# Mutations in a nanobody directed at an Acidobacteriota toxin

The target is a toxin from Acidobacteriota.

Target sequence: MANSYKITEFAVSDLKEIWEYIAEFNSESASRTINELTEKFHLLANNPMLGRTEHDYIIGLRSFPYKKYVIYYFPTENGVEIYRVFHGARNIEDSFEDYFEGLKS

Starting nanobody, numbered sequentially along the chain: EVQLVESGGGLVQAGGSLRLSCAASGSISDSFVMRWYRQAPGKQRELVASIKDSGSISYVDSVKGRFTISRDNAENTLYLQMNSLKPEDTAVYYCWDFQITYQILQYWGQGTQVTVSS

The two are predicted to dock like this:
Amino acid sequence: MANSYKITEFAVSDLKEIWEYIAEFNSESASRTINELTEKFHLLANNPMLGRTEHDYIIGLRSFPYKKYVIYYFPTENGVEIYRVFHGARNIEDSFEDYFEGLKS
Amino acid sequence: EVQLVESGGGLVQAGGSLRLSCAASGSISDSFVMRWYRQAPGKQRELVASIKDSGSISYVDSVKGRFTISRDNAENTLYLQMNSLKPEDTAVYYCWDFQITYQILQYWGQGTQVTVSS
């Protein structure tokens, strides 16, 4: 079995928002940006430990920067699960608040 | 994986109509953007029409009012209704599908020839 990535529904929403933002200026550039991010998802699937650990936010979480984006992911048995893709480092604590609330219950 | 197969092309007189179909071997319910492109001999491939999962539609100016893009998720088929055809519309027409789901996937069809004679 080859290593692969999976994208959470949260990351799907993030990627659609990234596409829509860029597409207001150039829809071919929007698609190209998503393709570039996908190349990084493949890289991470084959090298799950490349990213920096982010245990302070979520146990097992890792981050990998690419251009103005940060890819948040979890290593898995068969690759990685892409959890979020943020533009820059903005609102990281607010963005993970629901996850932390779930753990406390 | 999804395969895209275009059909409905052919030879038609100027002023005529054709309806292109792009049949997908899998579900298009998760397709984020689907498009028709065309490529005339000796020219670069150009965008013709685009439809998003939201229902938002756009066209290149040269086909506005003459072409209509639509999709039928139940039949897994993308359509291009081409009316008032002109010789300048002669090209190979390609279907394209861009999916953002638990994976990011792109698919191209092999194309269907449209020839408009005067």

All structures and outcomes here are computational predictions that have not been tested experimentally.

## F32N and K52R

F32N with K52R greatly worsens predicted affinity relative to the starting nanobody, which remains the working design. Originally, F32 in CDR1 rests against target K16, W19 and E20, while K52 in CDR2 touches W19 and forms a salt bridge with E20. The mutant cannot be placed reliably. Arginine keeps the charge, so losing the aromatic ring is a plausible cause, though the mutations are not separated.

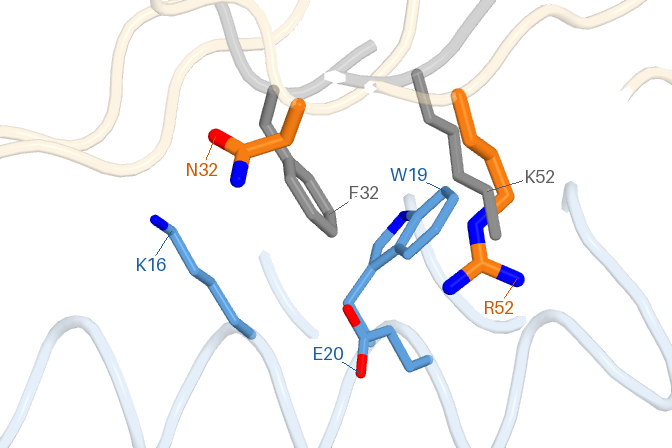
F32N and K52R near target K16, W19 and E20, with old side chains in gray, new ones in orange and target residues in blue. These views use one predicted model apiece and draw its polar contacts as dashes; only those that persist from model to model count as bonds in the text.

## F32S and Y102N

For F32S with Y102N, predicted binding is sharply down, and no dependable complex emerges. Serine cannot cover the surface that binder F32 occupies. Y102 in CDR3 forms a backbone-to-backbone hydrogen bond with target I7, which asparagine could in principle retain. Suspicion again falls on position 32, without proof.

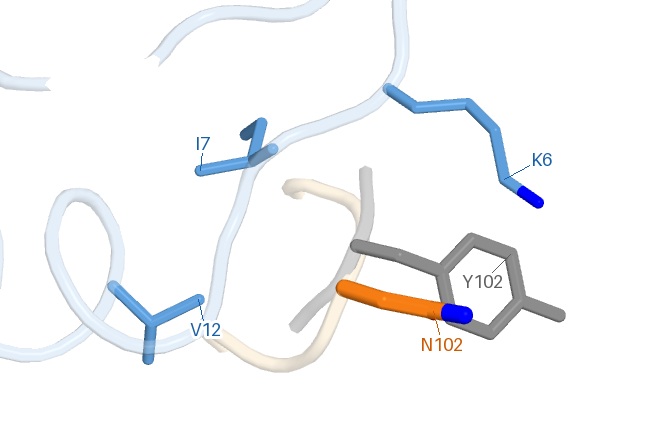
Y102N near target K6, I7 and V12.

## F98V and Q103W

Together, F98V and Q103W in CDR3 are predicted to make the nanobody bind far worse. In the working design, F98 contacts target I34, and Q103 lies against target Y5 and hydrogen bonds to its backbone. The mutant's placement is uncertain. Valine may be too short, or tryptophan may be a poor substitute for the slender, polar glutamine.

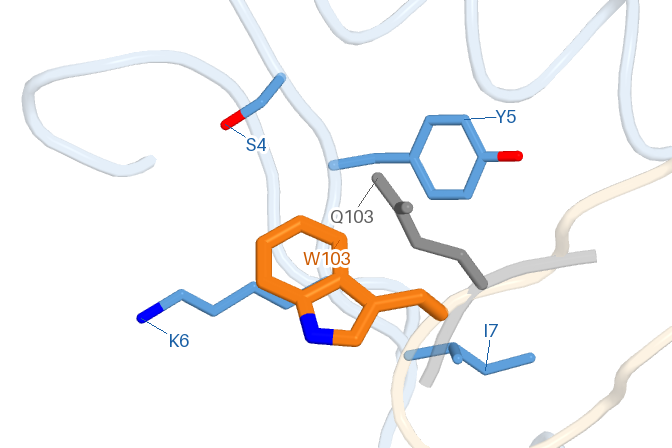
Q103W near target S4, Y5, K6 and I7.

## Y102T and L105H

With Y102T and L105H in CDR3, the target is predicted to be engaged far better, and this mutant becomes the working design. T102 keeps the backbone bond to target I7, and position 105 makes no consistent contact before or after. Binder F32 loses its contact with target E20, and binder R35 a hydrogen bond to target S27. These contacts do not explain the gain. Threonine favors extended backbones and might support pairing with the target's strand, but neither mutation can be credited alone.

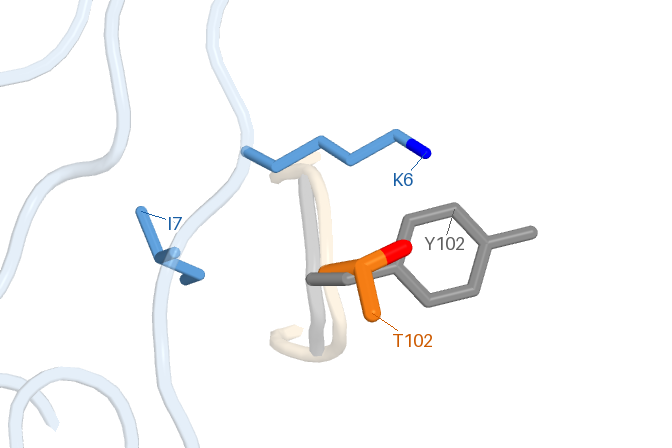
Y102T beside target K6 and I7.

## K52S and Q99F

For the binder carrying K52S and Q99F, predicted association is favored over the working design, and both mutations are carried forward. S52 gives up lysine's salt bridge with target E20, and position 99 in CDR3 has no lasting target contact in either form. Binder R35 gains hydrogen bonds to target S27 and S31, while binder I104 loses contact with target F41. The benefit may be indirect, and the salt bridge appears dispensable.

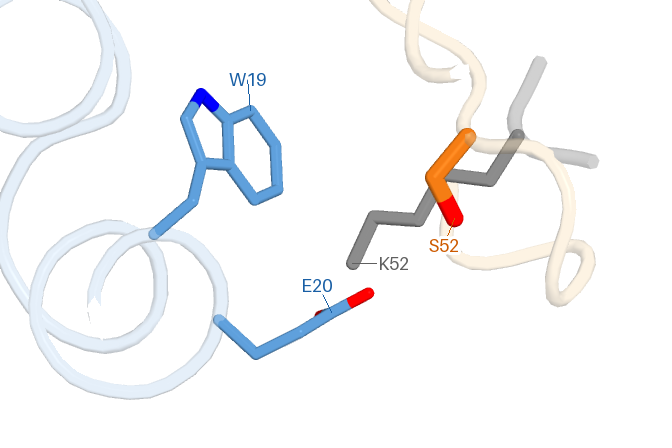
K52S near target W19 and E20.

## T102D and H105G

Introducing T102D and H105G gives much looser predicted binding. D102 retains the backbone bond to target I7 and adds a salt bridge with target K6, while G105, like histidine, makes no regular contact. Binder I104 trades target T38 for F41. Aspartate and glycine both favor strands poorly, so a less ordered CDR3 may outweigh the new charge pair.

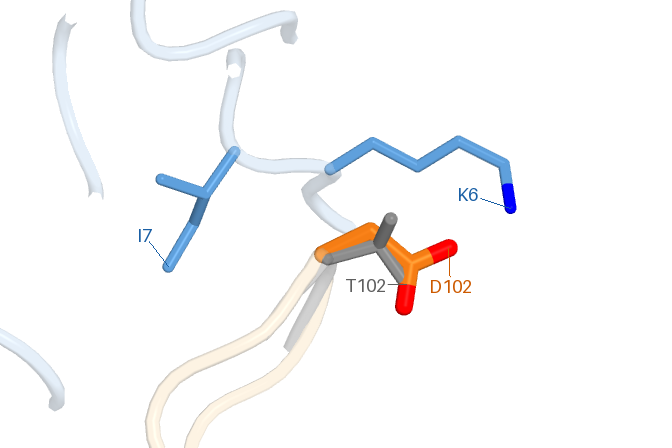
T102D beside target K6 and I7.

## S50T and T101V

Modelled affinity worsens greatly with S50T and T101V. Before and after, position 50 in CDR2 only grazes target S27, and position 101 in CDR3 only grazes target I7 and V12. Binder I104 gains contact with target F41. The contacts offer no explanation for so large a loss from conservative mutations.

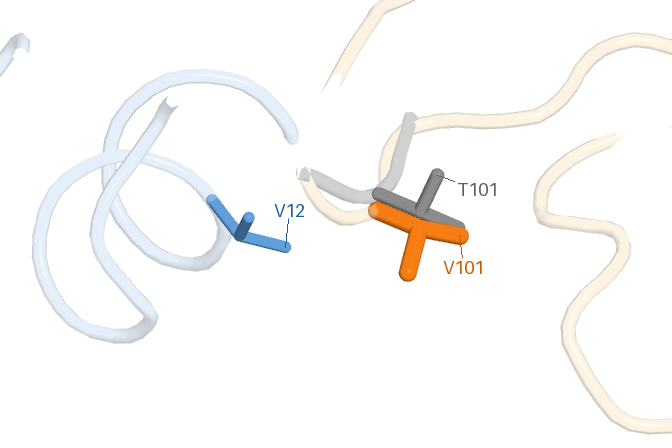
T101V near target V12.

## I100S and I104G

Predicted binding drops steeply with I100S and I104G, both in CDR3, and the mutant has no reliable placement. In the working design, I100 fits against target V12, L15 and K16. I104 contacts target I7 and T38, and its backbone hydrogen bonds to target Y5. Removing both branched side chains probably leaves this largely nonpolar surface unfilled.

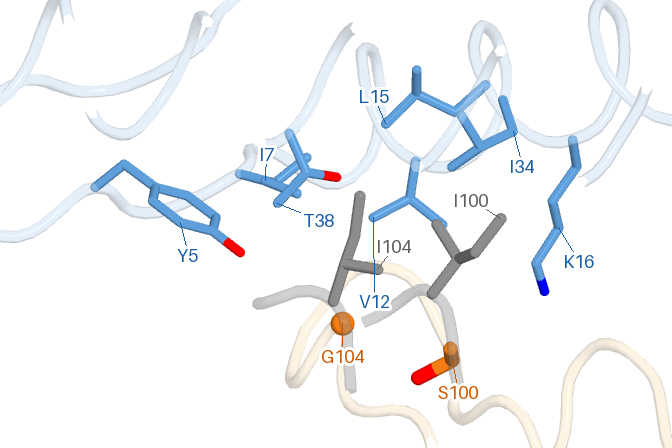
I100S and I104G, laid onto the working design's pose, near target Y5, I7, V12, L15, K16, I34 and T38.

## F32L and T102N

The combination of F32L and T102N is expected to make the nanobody bind far worse. L32 keeps phenylalanine's contact with target W19 but loses K16, and N102 preserves the backbone bond to target I7. Binder S52 now touches W19, but binder D53 loses its salt bridge with K16, and framework Y37 no longer rests against target E28. Leucine may cover too little of the helix, although asparagine could also contribute.

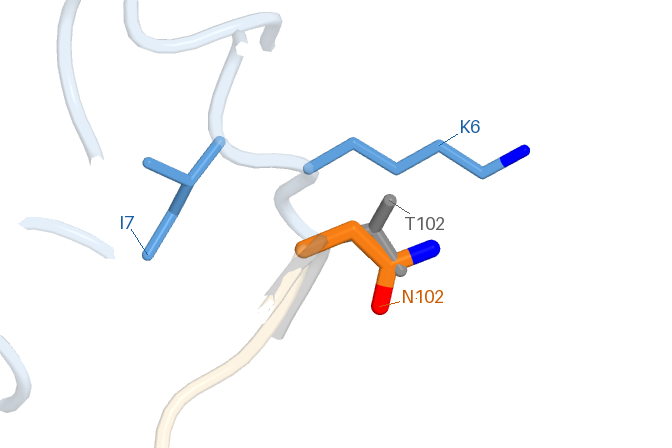
T102N beside target K6 and I7.

## F98N and I104R

With F98N and I104R in place, predicted engagement is far poorer than for the working design, and no trustworthy complex is obtained. Binder F98 had contacted target I34, and binder I104 had contacted target I7 and T38. A polar amide and a charged side chain both seem ill suited to these greasy sites, where burial would cost them their interactions with water.

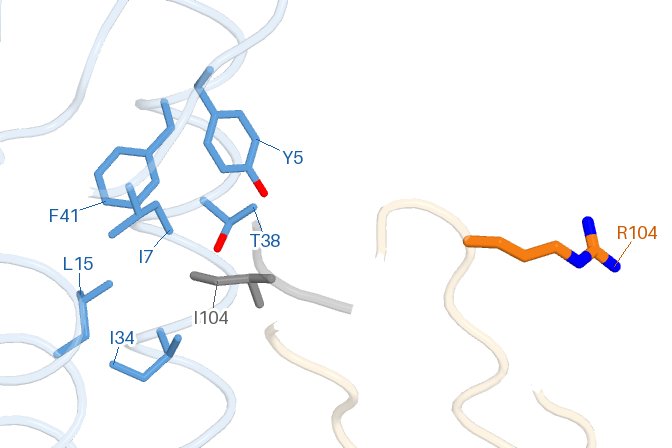
I104R, laid onto the working design's pose, near target Y5, I7, L15, I34, T38 and F41.

## S50L and S56Y

For the CDR2 mutant carrying S50L and S56Y, predicted association is strongly disfavored. L50 brushes target W19 as well as S27, while position 56 still makes no consistent contact. Binder R35 loses a hydrogen bond to S27. Both enlargements of position 50 accompany large losses, which may indicate limited room, but neither is tested alone.

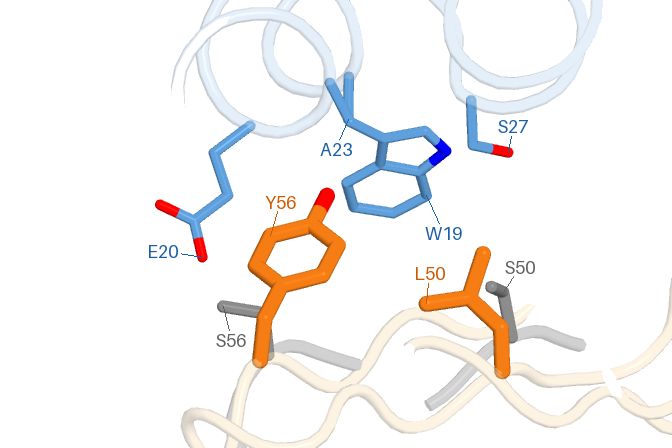
S50L and S56Y with target W19, E20, A23 and S27.

## S54T

Introducing S54T in CDR2 leaves predicted binding about the same, and the mutation is not kept. Serine only skims target E20, and threonine makes no lasting contact. This peripheral position seems to tolerate an extra methyl group.

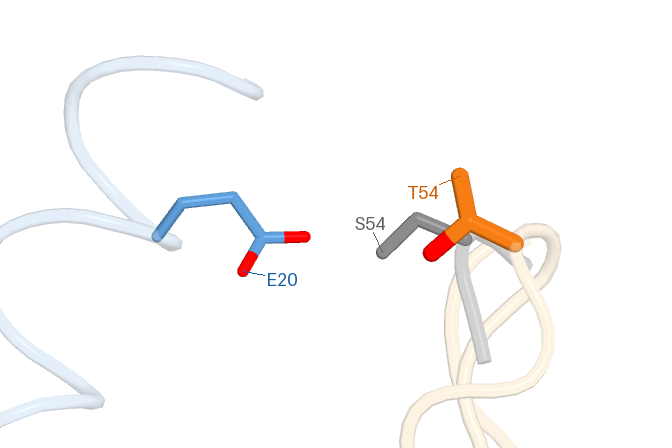
S54T near target E20.

## R35S and T102Y

Predicted affinity is roughly maintained with R35S and T102Y, and the working design stands. S35 in CDR1 loses arginine's hydrogen bonds to target S27 and S31 and its salt bridge with target E28. Binder Y37 also loses its hold on E28, while Y102 keeps the backbone bond to target I7. This polar network may contribute little, unless the two mutations offset each other. The result also cautions against crediting threonine for the earlier gain.

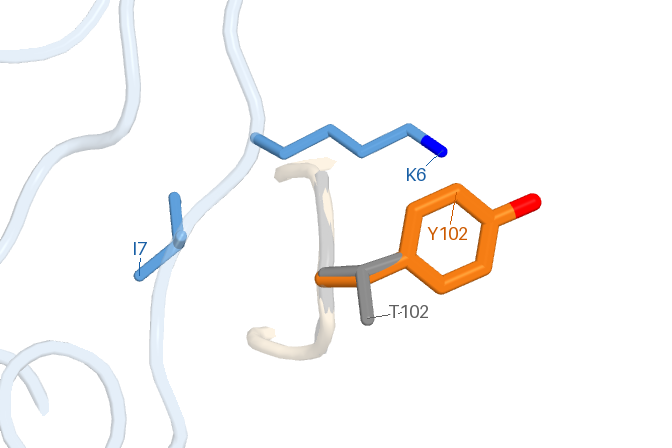
T102Y beside target K6 and I7.

## F98S

For F98S alone, predicted binding is sharply down. Phenylalanine contacts target I34, whereas the serine mutant cannot be positioned with any certainty. This single mutation isolates position 98 and suggests that it needs nonpolar bulk, consistent with the losses in the mutants containing valine or asparagine there.

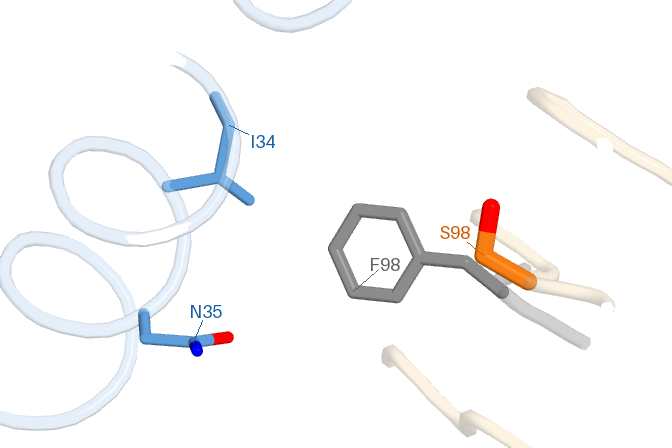
F98S near target I34 and N35.

## S52V

S52V is predicted to make the nanobody bind no differently, and it is not adopted. Valine adds a contact with target W19 where serine has no regular partner. Extra nonpolar contact at this CDR2 position appears to be worth little.

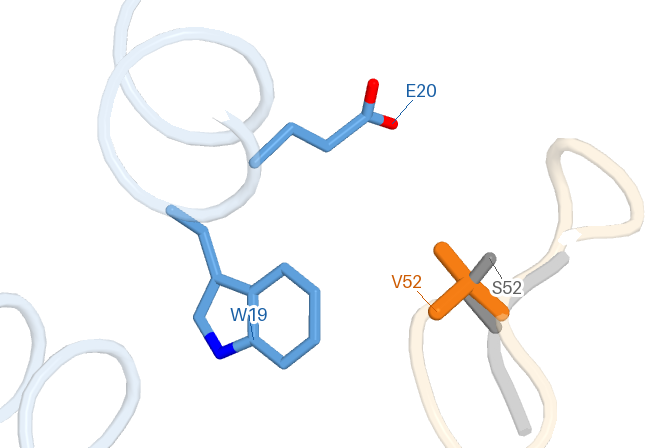
S52V near target W19 and E20.

## F98L

With F98L in place, the target is predicted to be engaged better, and this mutant becomes the working design. L98 contacts target W19 instead of I34. Binder F32 regains target E20, I104 regains target F41, and Q106 hydrogen bonds to target N35. Binder R35 loses a hydrogen bond to target S27, and Y37 rests less on target E28. Leucine, longer than valine and less polar than serine or asparagine, may supply enough bulk while letting the surrounding residues settle better than the rigid ring does.

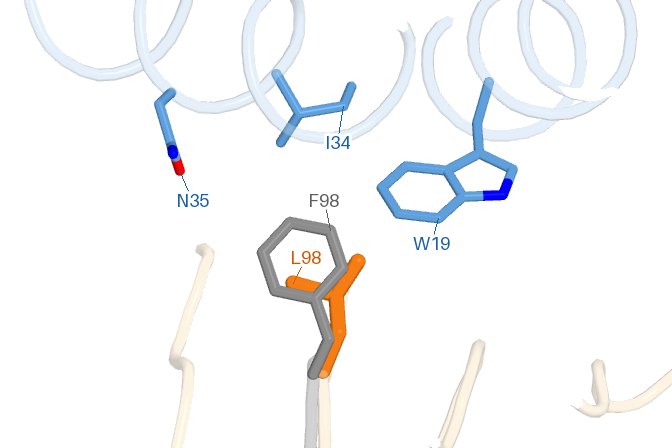
F98L among target W19, I34 and N35.

## F32W and R35Y

For the binder carrying F32W and R35Y, predicted association is strongly disfavored, and no credible placement is found. In the working design, F32 covers target K16, W19 and E20, while R35 reaches target W19, S27, E28 and S31. Since serine at 35 was tolerated in an earlier mutant, crowding by either larger ring seems a likelier cause than the lost charge.

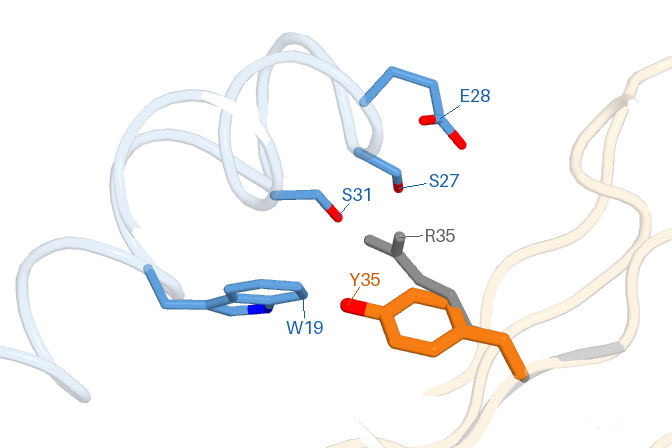
R35Y, laid onto the working design's pose, near target W19, S27, E28 and S31.

## V33P and T101S

Introducing V33P and T101S gives far looser predicted binding and leaves the complex poorly defined. V33 in CDR1 had contacted target W19, whereas binder T101 had only brushed target I7 and V12. Proline removes a backbone hydrogen bond donor and may distort the segment next to F32, but a role for T101S cannot be excluded.

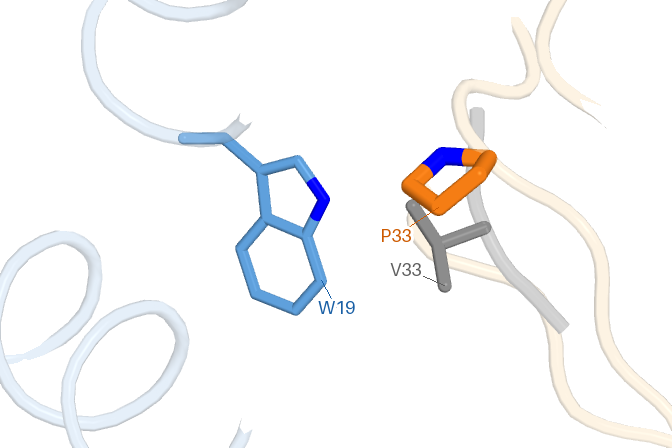
V33P beside target W19.

## F32W and I100F

Predicted affinity worsens greatly with F32W and I100F. W32 keeps target K16 and W19 but loses E20, and F100 touches the same target residues as isoleucine: V12, L15 and K16. Binder R35 loses packing against target S27, and binder Y37 its hydrogen bond to target E28. Binder D53 moves away from the like charge of E20, with no net benefit. Two larger rings on one helix may spoil the fit.

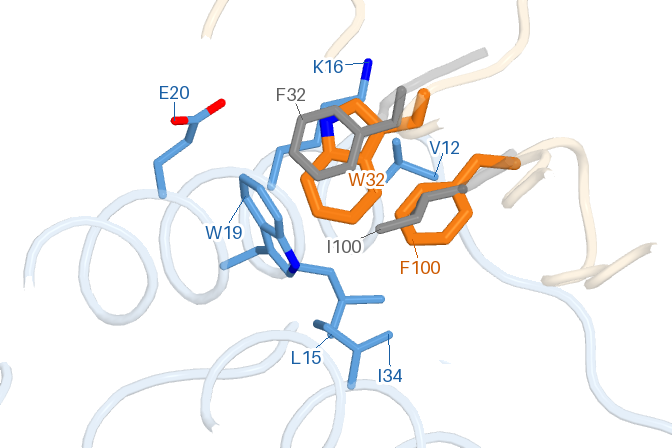
F32W and I100F near target V12, L15, K16, W19, E20 and I34.

## Final design

The best design overall carries K52S, F98L, Q99F, Y102T and L105H. It is predicted to bind far better than the starting nanobody, with a confidently modelled interface.

Final sequence: EVQLVESGGGLVQAGGSLRLSCAASGSISDSFVMRWYRQAPGKQRELVASISDSGSISYVDSVKGRFTISRDNAENTLYLQMNSLKPEDTAVYYCWDLFITTQIHQYWGQGTQVTVSS

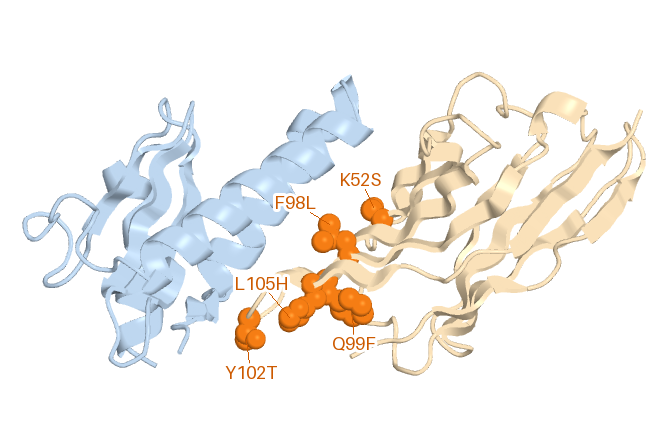
The final complex, with the target in pale blue, the binder in pale orange and side chains that differ from the start as orange spheres.

## What the target wants from a binder

The predictions favor well-fitted nonpolar side chains against the target's helices. Binder F32, V33, W96 and L98 surround target W19, binder I100 meets target V12, L15 and K16, and binder I104 meets target I7, I34 and F41. Position 98 has the clearest preference: leucine surpasses phenylalanine, and serine is strongly disfavored. Phenylalanine at 32, valine at 33 and isoleucine at 100 and 104 are best retained, although their replacements are only tested in pairs.

CDR3 also pairs with the target's strand, through binder T102, Q103 and I104 against target Y5 and I7. Position 102 bonds through its backbone and accepts threonine or tyrosine. Binder R35, Y37, D53 and Q106 add polar contacts, but salt bridges are a poor guide to predicted affinity: those from positions 35 and 52 can be lost, and a new one at 102 accompanies a large decline. The retained F99 and H105 have no direct role that the contacts reveal.

The predictions argue against small or polar residues at the nonpolar sites, larger rings at 32, 35, 100 or 103, and proline or glycine in the contacting segments. Positions 50 and 101 also call for caution despite their faint contacts, whereas 52 and 54 tolerate modest changes.